# Side-chain choices for a nanobody against a DUF7417 protein

The target is a DUF7417 domain-containing protein.

Target sequence: MSRMGELVIDMISYESGELDSDDAMDLFATLIKSGMAWTLQGDYGRTARALIDRGLIDEDGDITPLVLEVDWL

Starting nanobody sequence: EVQVVESGGGLVQPGGSLRLSCAASGFSSSTSPYQIGWYRQAPGNQHERVAIINSRGQATYPDSVKGRFTISRDNAKNTGYLQMNSLKSEDTAVYYCATLFLSRGLSGFAYWGQGTQVTVSS

Folding the sequences together gives this model.
């Protein structure tokens, strides 16, 4: 299975609500790093932007190890 | 609909202990929280983070509770815990559990419980 094939499987799982939050974070980190977050359907771009704005993933697609004092509300 | 419910609060003497529980429900059985956090608010004060734990069991604490409070989680039950030892009067507050989920279609990531009162008084 190619790396692209694995990514598509995770995207299908995410879209069906079957992807765990850890795997969803890894998915979005990959999409941001590759730039695909901004070319896919708008839900991906909106979610990626929200993750970056909340400090969960940085602009380079690196996941923040722990969330400190973020604006959850 | 995701719901978060805290329990375990109460009245305790200084030096005592309490264990808070945080139960999350209303999501797919294949998902679990990315992170669980405990926050507290005393009257007239802003929110204070007291513990955060990620899915890998890594946790962080502010200096005010470090060494006295321990956060843990049971992913199979989607439940978080806060063990509070050596309690002081300044720990008196309403304690809130927050869970962070990442799932398609959610308008936000964080879900808060109603809060549970902890009172440390002699």
């Amino acid at each position: 299975m190619s790396r692209m094939g694995e990514l598509v499987i995770d995207m299908i799982s995410y879209e069906s609500g079957e992807l765990d939050s850890d795997d969803a974070m890894d998915l979005f980190a990959t999409l941001i790093k590759s730039g695909m977050a901004w070319t896919l359907q708008g839900d991906y771009g909106r979610t990626a932007r929200a993750l970056i704005d909340r400090g969960l993933i940085d602009e380079d697609g690196d996941i923040t190890p722990l969330v400190l004092e973020v604006d959850w509300l | 609909e995701v719901q978060v419910v805290e329990s375990g609060g109460g009245l305790v003497q200084p030096g005592g202990s309490l264990r808070l529980s945080c139960a999350a429900s209303g999501f797919s059985s294949s998902t679990s929280p990315y992170q669980i956090g405990w926050y507290r608010q005393a009257p007239g004060n802003q929110h204070e983070r007291v513990a955060i734990i990620n899915s890998r069991g890594q946790a962080t604490y502010p200096d005010s509770v470090k060494g006295r409070f321990t956060i843990s989680r049971d992913n199979a039950k989607n439940t978080g815990y806060l063990q509070m030892n050596s309690l002081k009067s300044e720990d008196t507050a309403v304690y809130y559990c927050a869970t962070l989920f990442l799932s398609r279609g959610l308008s936000g990531f964080a879900y808060w419980g109603q809060g549970t009162q902890v009172t440390v008084s002699s």

Every structure and binding outcome here is a computational prediction, and none comes from an experiment.

## 1. A59T

Problem: In the binder's CDR2, Ala59 only grazes target Leu66. What does the larger, branched side chain of A59T do?

Solution: Predicted binding is essentially unchanged, so the starting design remains the running best. Threonine grazes the same leucine, probably from too far away to matter.

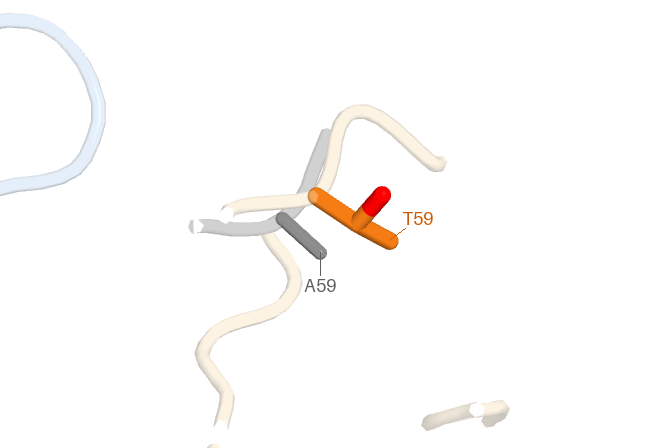
A59T, with no target residue near enough to draw; close-ups show the old side chain in gray, the new one in orange and target residues in blue. The close-ups each come from a single predicted structure, whose polar contacts are dashed; the description keeps to bonds found in a majority of the models.

## 2. T31S

Problem: Binder Thr31, in CDR1, brushes the target's loop residues Gly17, Leu19 and Asp20. Does removing its methyl group with T31S matter?

Solution: The edit is computed to be about neutral and is not kept. Serine still brushes target Leu19 and Asp20, while binder Ser30 loses its hydrogen bond to target Glu18. Neither the methyl nor that bond appears decisive here.

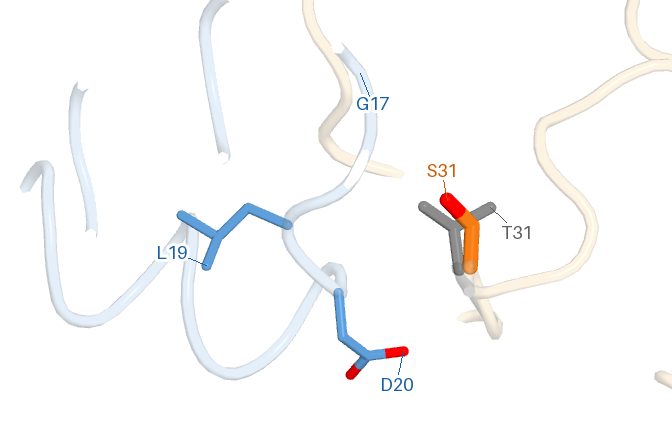
T31S beside target Gly17, Leu19 and Asp20.

## 3. Y34I+Q35G+R56Y

Problem: In CDR1, binder Tyr34 rests against target Ser21, Asp22 and Met25, and binder Gln35 lightly touches target Leu66 and Trp72. In CDR2, binder Arg56 just reaches target Asp22. How does Y34I+Q35G+R56Y fare?

Solution: Predicted binding holds roughly level, and the running best stays. Ile34 keeps the contacts with target Ser21 and Met25, Gly35 grazes target Trp72, and Tyr56 finds no lasting partner. Elsewhere, binder Tyr39 and Ile52 gain contacts with Trp72 and binder Asn54 meets target Leu68, but binder Ser30 loses its bond to target Glu18. These gains and losses may cancel.

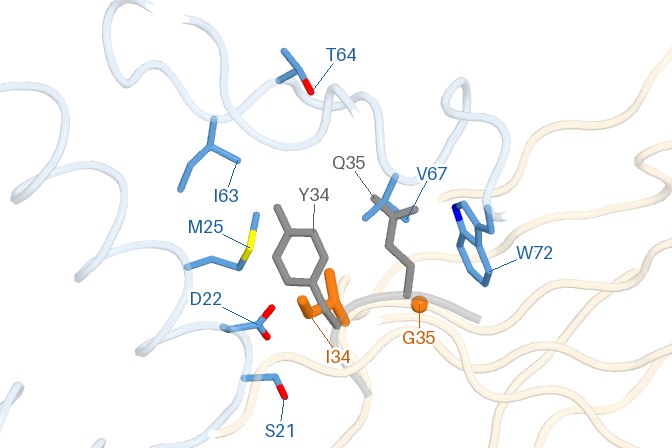
Y34I and Q35G with target residues including Ser21, Asp22, Met25 and Trp72.

## 4. S28N

Problem: Binder Ser28, in CDR1, makes glancing contact with target Gly17 and Glu18. What happens when S28N replaces its hydroxyl with an amide?

Solution: The design is predicted to bind more weakly and is set aside. Its placement on the target is uncertain, and serine's faint contacts do not explain the loss.

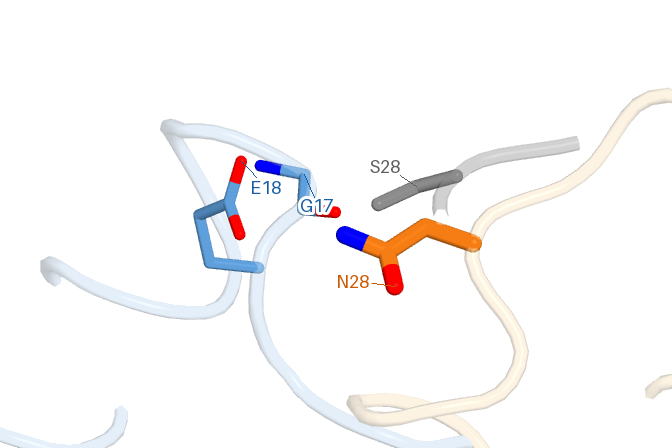
S28N overlaid on the earlier design's pose, near target Gly17 and Glu18.

## 5. S55D

Problem: Binder Ser55, in CDR2, forms a hydrogen bond with target Asp22. How does the acidic side chain of S55D compare?

Solution: This edit is predicted to diminish binding and is dropped. No reliable bound structure emerges, but the chemistry suggests a reason. Serine can donate a hydrogen bond to a carboxylate, whereas a charged aspartate cannot and would repel it.

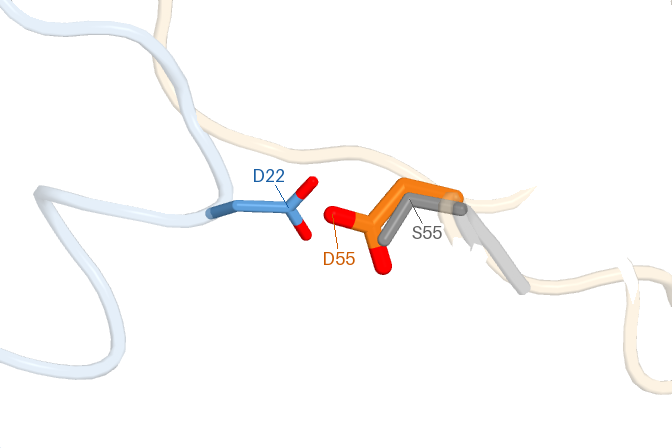
S55D superimposed on the earlier design's pose, beside target Asp22.

## 6. T31S+Y34R+F109P

Problem: Binder Thr31 skims the loop around target Leu19, and binder Tyr34 covers target Ser21, Asp22 and Met25. In CDR3, binder Phe109 lies against target Ala50, Leu51 and Arg54. What comes of T31S+Y34R+F109P?

Solution: The combination is computed to be unfavorable and is not kept. Its new contacts cannot be assigned with confidence. Since T31S alone is about neutral, suspicion falls on replacing two aromatic rings with a charge and a backbone-constraining proline, though those effects cannot be separated.

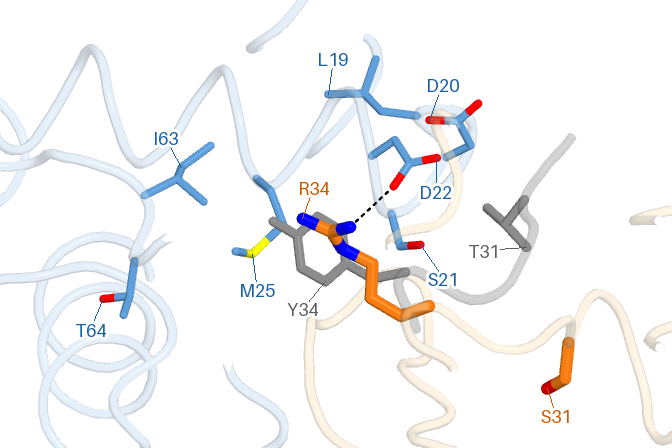
Y34R and T31S with target residues including Leu19, Asp20, Asp22 and Met25.

## 7. Q35S

Problem: Binder Gln35 has only light contact with target Leu66 and Trp72. What does shortening it with Q35S do?

Solution: Weaker binding is predicted, so glutamine stays. The modelled complex is too uncertain to explain why. The even smaller glycine is tolerated in design 3, alongside other edits, so length may not be the whole story.

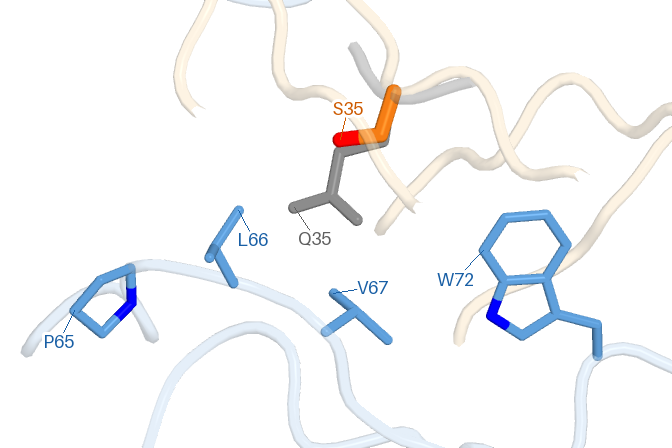
Q35S placed on the earlier design's pose, with target Pro65, Leu66, Val67 and Trp72.

## 8. S32L+Y34K+T60M

Problem: Binder Ser32, in CDR1, hydrogen-bonds to target Asp20 through its side chain and to Asp20 and Ser21 through its backbone. Binder Tyr34 lies against target Ser21, Asp22 and Met25, and binder Thr60, in CDR2, against target Leu66. What follows from S32L+Y34K+T60M?

Solution: Together the edits are predicted to diminish binding, and none is retained. The binding geometry is unclear. Losing serine's hydroxyl and putting a charge near target Met25 are plausible costs, but no single edit can be blamed.

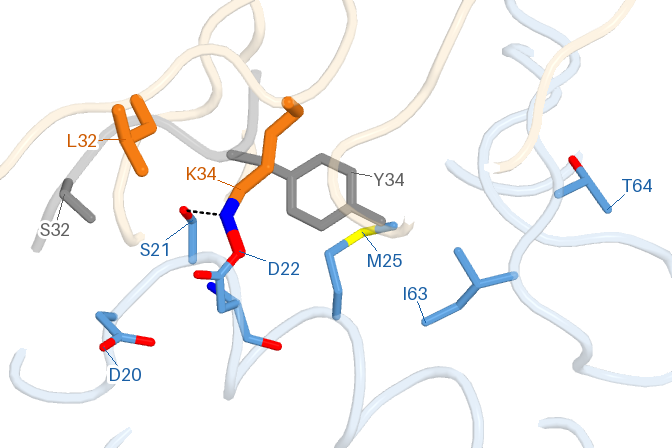
Y34K and S32L with target residues including Asp20, Ser21, Asp22 and Met25.

## 9. S30Y+N54F+L100W

Problem: Binder Ser30 hydrogen-bonds to target Glu18, binder Asn54 contacts target Leu66, and binder Leu100 nestles against target Leu56 and Trp72. What if S30Y+N54F+L100W adds an aromatic ring to each CDR?

Solution: The design is predicted to bind more weakly, leaving the running best in place. Three larger side chains may crowd the interface, although there is no dependable structure to confirm this.

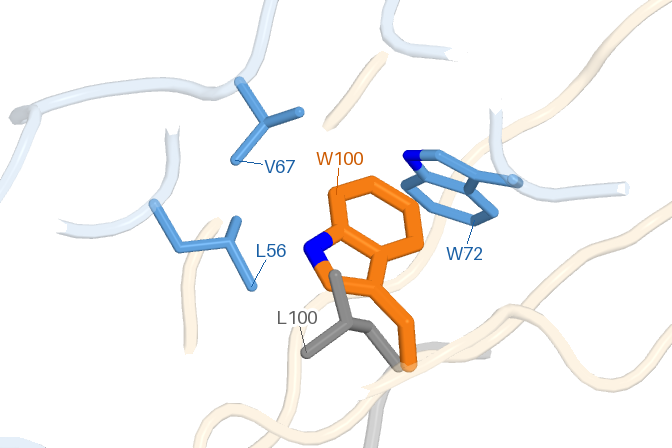
L100W overlaid on the earlier design's pose, with target Leu56, Val67 and Trp72.

## 10. R104W

Problem: Binder Arg104, in CDR3, lies along target Tyr14 and Glu15 and hydrogen-bonds to the Glu15 backbone. What does R104W achieve by trading its charge for an indole ring?

Solution: The edit is predicted to boost binding, and this design becomes the running best. Tryptophan gives up the hydrogen bond but stays against Tyr14 and Glu15, while also reaching target Gln41, Asp43 and Tyr44. The broader contact probably outweighs the lost bond.

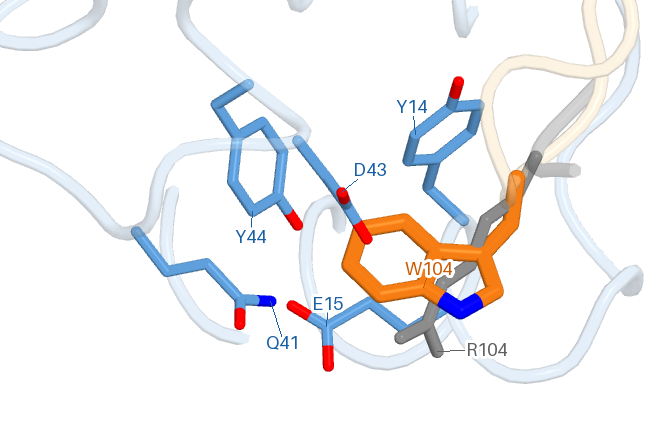
R104W among target Tyr14, Glu15, Gln41, Asp43 and Tyr44.

## 11. Q35N

Problem: With R104W carried forward, binder Gln35 now rests on target Val67. Does it matter if Q35N keeps the amide but shortens the side chain by one carbon?

Solution: The change is computed to be unfavorable and is discarded. Asparagine may fall short of Val67, but the uncertain structure leaves that a guess.

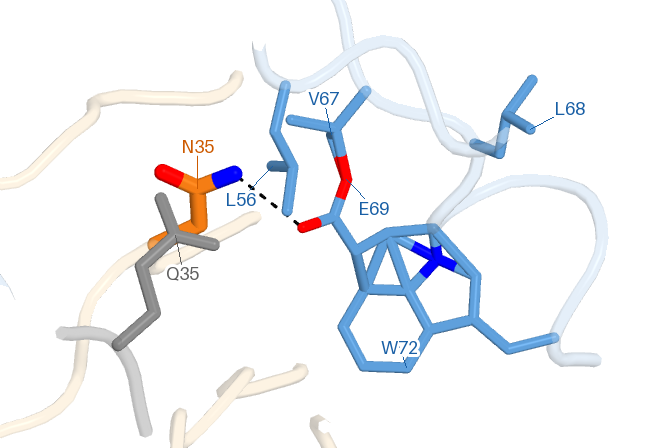
Q35N with target Leu56, Val67, Leu68, Glu69 and Trp72.

## 12. S28N+S30D+I52L

Problem: In the running best, binder Ser28 hydrogen-bonds to the backbone of target Gly17, and binder Ser30 to both backbone and side chain of target Glu18. Binder Ile52, in CDR2, leans on target Leu68. How does S28N+S30D+I52L compare?

Solution: It is predicted to bind far more weakly and is abandoned. No trustworthy arrangement is found. S28N is already unfavorable alone in design 4, and an aspartate facing Glu18 could add repulsion. The part played by I52L is unknown.

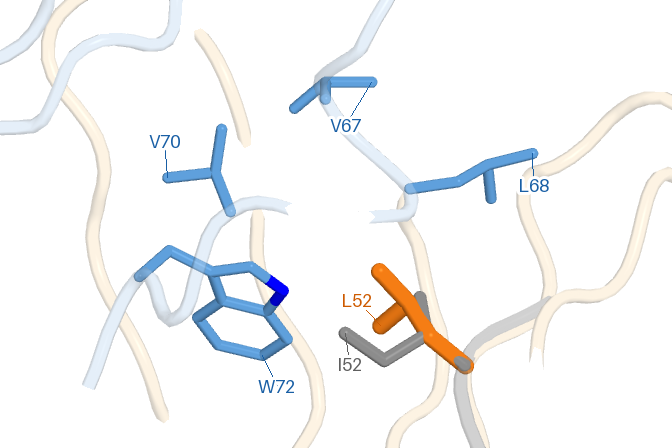
I52L set on the earlier design's pose, with target Val67, Leu68, Val70 and Trp72.

## 13. G37N+L102R+S103L

Problem: Binder Leu102, in CDR3, sits among target Ala24, Met25, Phe28 and Leu51, its backbone hydrogen-bonded to target Ser21. Binder Gly37 and Ser103 just brush target Trp72 and Tyr14, respectively. What is the effect of G37N+L102R+S103L?

Solution: These edits are computed to be strongly unfavorable, and the running best stands. The new contacts are uncertain. Forcing arginine's charge into a hydrophobic patch is a likely cause, though the other edits may contribute.

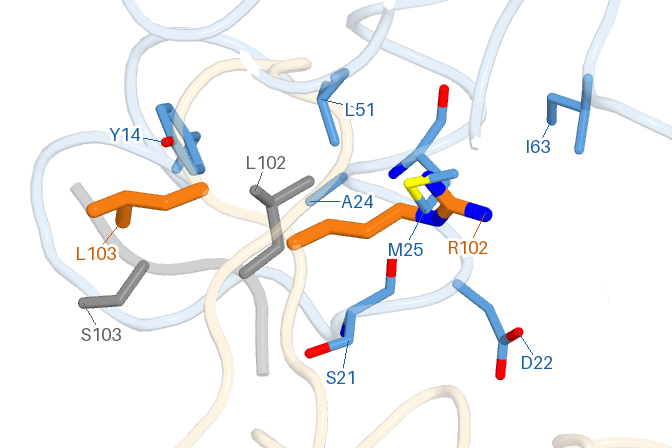
L102R and S103L on the earlier design's pose, with target residues including Tyr14, Ala24, Met25 and Leu51.

## 14. Y34F

Problem: Binder Tyr34 still lies against target Ser21, Asp22 and Met25. What happens when Y34F removes only its hydroxyl?

Solution: The design is predicted to bind far more tightly, so Y34F joins R104W in the running best. Phenylalanine keeps Ser21 and Met25 and exchanges Asp22 for target Leu56. A nonpolar ring probably suits methionine and leucine better, since burying a hydroxyl costs its bonds to water.

Other contacts shift too. Binder Ser30 settles against target Glu18, binder Ile52 meets target Leu66, and binder Asn54 hydrogen-bonds to the backbone of target Pro65. Meanwhile, binder Leu100 leaves target Leu56, and binder Trp104 leaves target Gln41 and Tyr44.

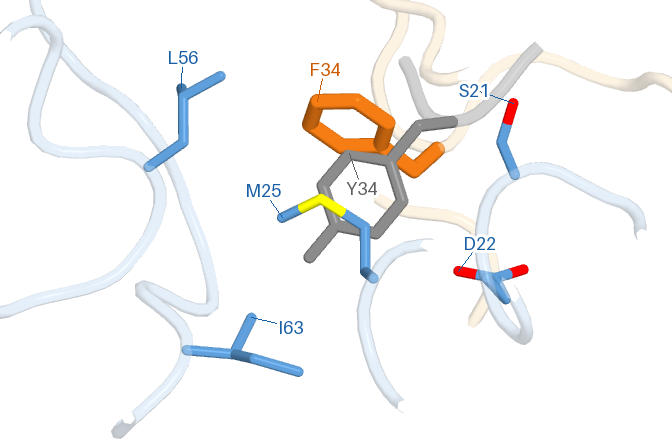
Y34F with target Ser21, Asp22, Met25, Leu56 and Ile63.

## 15. A110D

Problem: Binder Ala110, in CDR3, has no consistent target contact in the running best. What does adding a carboxylate with A110D do?

Solution: Predicted binding hardly moves, and the running best is unchanged. Aspartate forms a salt bridge with target Arg54, touches target Val70 and Asp71, and hydrogen-bonds to the Asp71 backbone. Repulsion from Asp71's own charge may offset these gains, as may lost packing between binder Ser30 and target Glu18 and between binder Leu100 and target Val70.

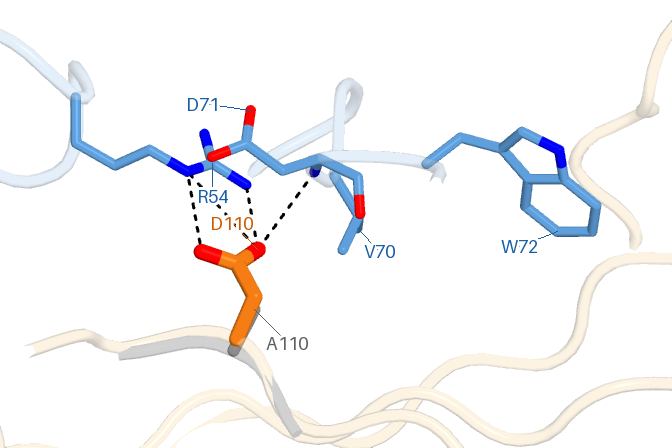
A110D beside target Arg54, Val70, Asp71 and Trp72.

## 16. T60D+W104K+A110D

Problem: Binder Thr60 rests on target Leu66, binder Trp104 covers target Tyr14, Glu15 and Asp43, and binder Ala110 lacks a stable partner. How does T60D+W104K+A110D fare with its three new charges?

Solution: The trio is predicted to boost binding, and all three edits enter the running best. Lys104 stays against Tyr14 and Glu15 and forms salt bridges with Glu15 and Asp43. Asp110 again pairs with target Arg54 and bonds to the backbone of target Asp71, close to its like charge, while Asp60 only skims target Leu66 and Leu68. The packing lost in design 15 is lost here too.

Because A110D alone is about neutral, lysine's salt bridges are an attractive explanation, but W104K is not tested by itself.

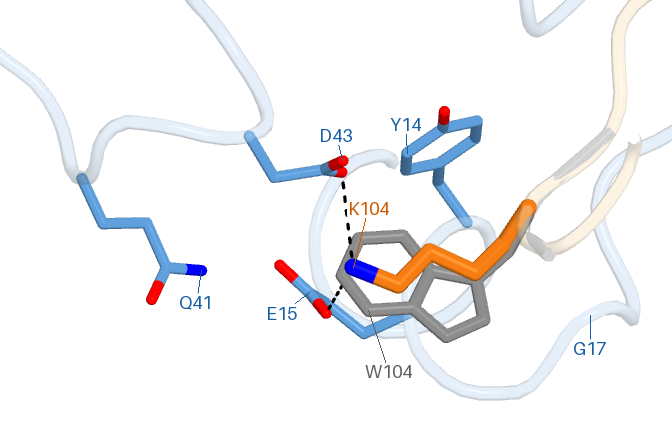
W104K with target Tyr14, Glu15, Gly17, Gln41 and Asp43.

## 17. F109Q

Problem: Binder Phe109 now presses against target Ala50, Leu51, Arg54 and Leu56. What happens when F109Q swaps the ring for a polar amide?

Solution: The edit is predicted to diminish binding sharply and is rejected. Glutamine holds no steady contact with the target, and binder Leu102 loses target Phe28. Binder Leu100 and Asp110 gain contact with target Val70, but this apparently cannot replace the ring's hydrophobic packing.

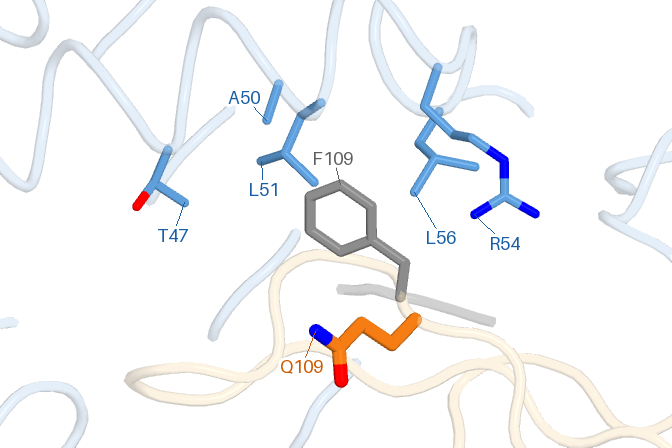
F109Q with target Thr47, Ala50, Leu51, Arg54 and Leu56.

## What this target wants from a binder

The overall best is design 16, which differs from the start by Y34F+T60D+R104K+A110D and is predicted to bind far more tightly.

Final sequence: EVQVVESGGGLVQPGGSLRLSCAASGFSSSTSPFQIGWYRQAPGNQHERVAIINSRGQADYPDSVKGRFTISRDNAKNTGYLQMNSLKSEDTAVYYCATLFLSKGLSGFDYWGQGTQVTVSS

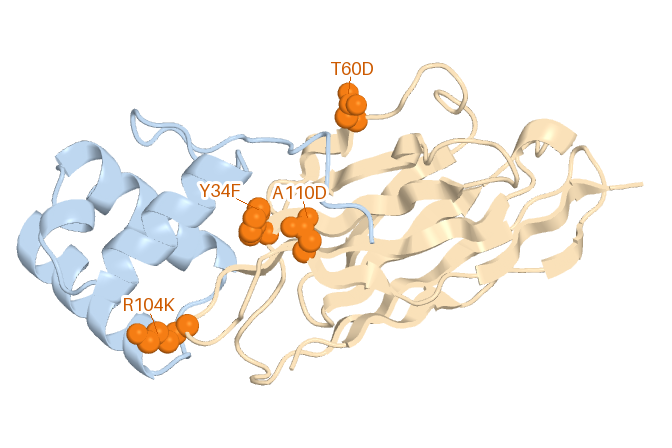
The whole final complex, with the target in pale blue, the binder in pale orange and side chains that differ from the start as orange spheres.

The predictions favor a nonpolar core of binder Phe34, Leu102 and Phe109 over the target surface around Met25, Leu51 and Leu56. Single edits support both phenylalanines, while the case for leucine rests on its contacts and one combined design. In the modelled complex, the binder's framework residues Tyr39, Tyr96 and Trp112 also gather around target Trp72.

Around that core, the predictions favor glutamine at binder position 35, against target Val67, and serine at 55, bonded to target Asp22. Binder Ser32 makes a similar bond to target Asp20. At binder position 104, tryptophan outperforms arginine, and lysine facing target Glu15 and Asp43 does better still when accompanied by binder Asp60 and Asp110.

The changes to avoid, by these predictions, are polar or charged groups in the core, an acid facing target Asp22, asparagine at binder position 28, and serine or asparagine at 35. A new salt bridge alone may bring no predicted gain when a like charge sits beside it.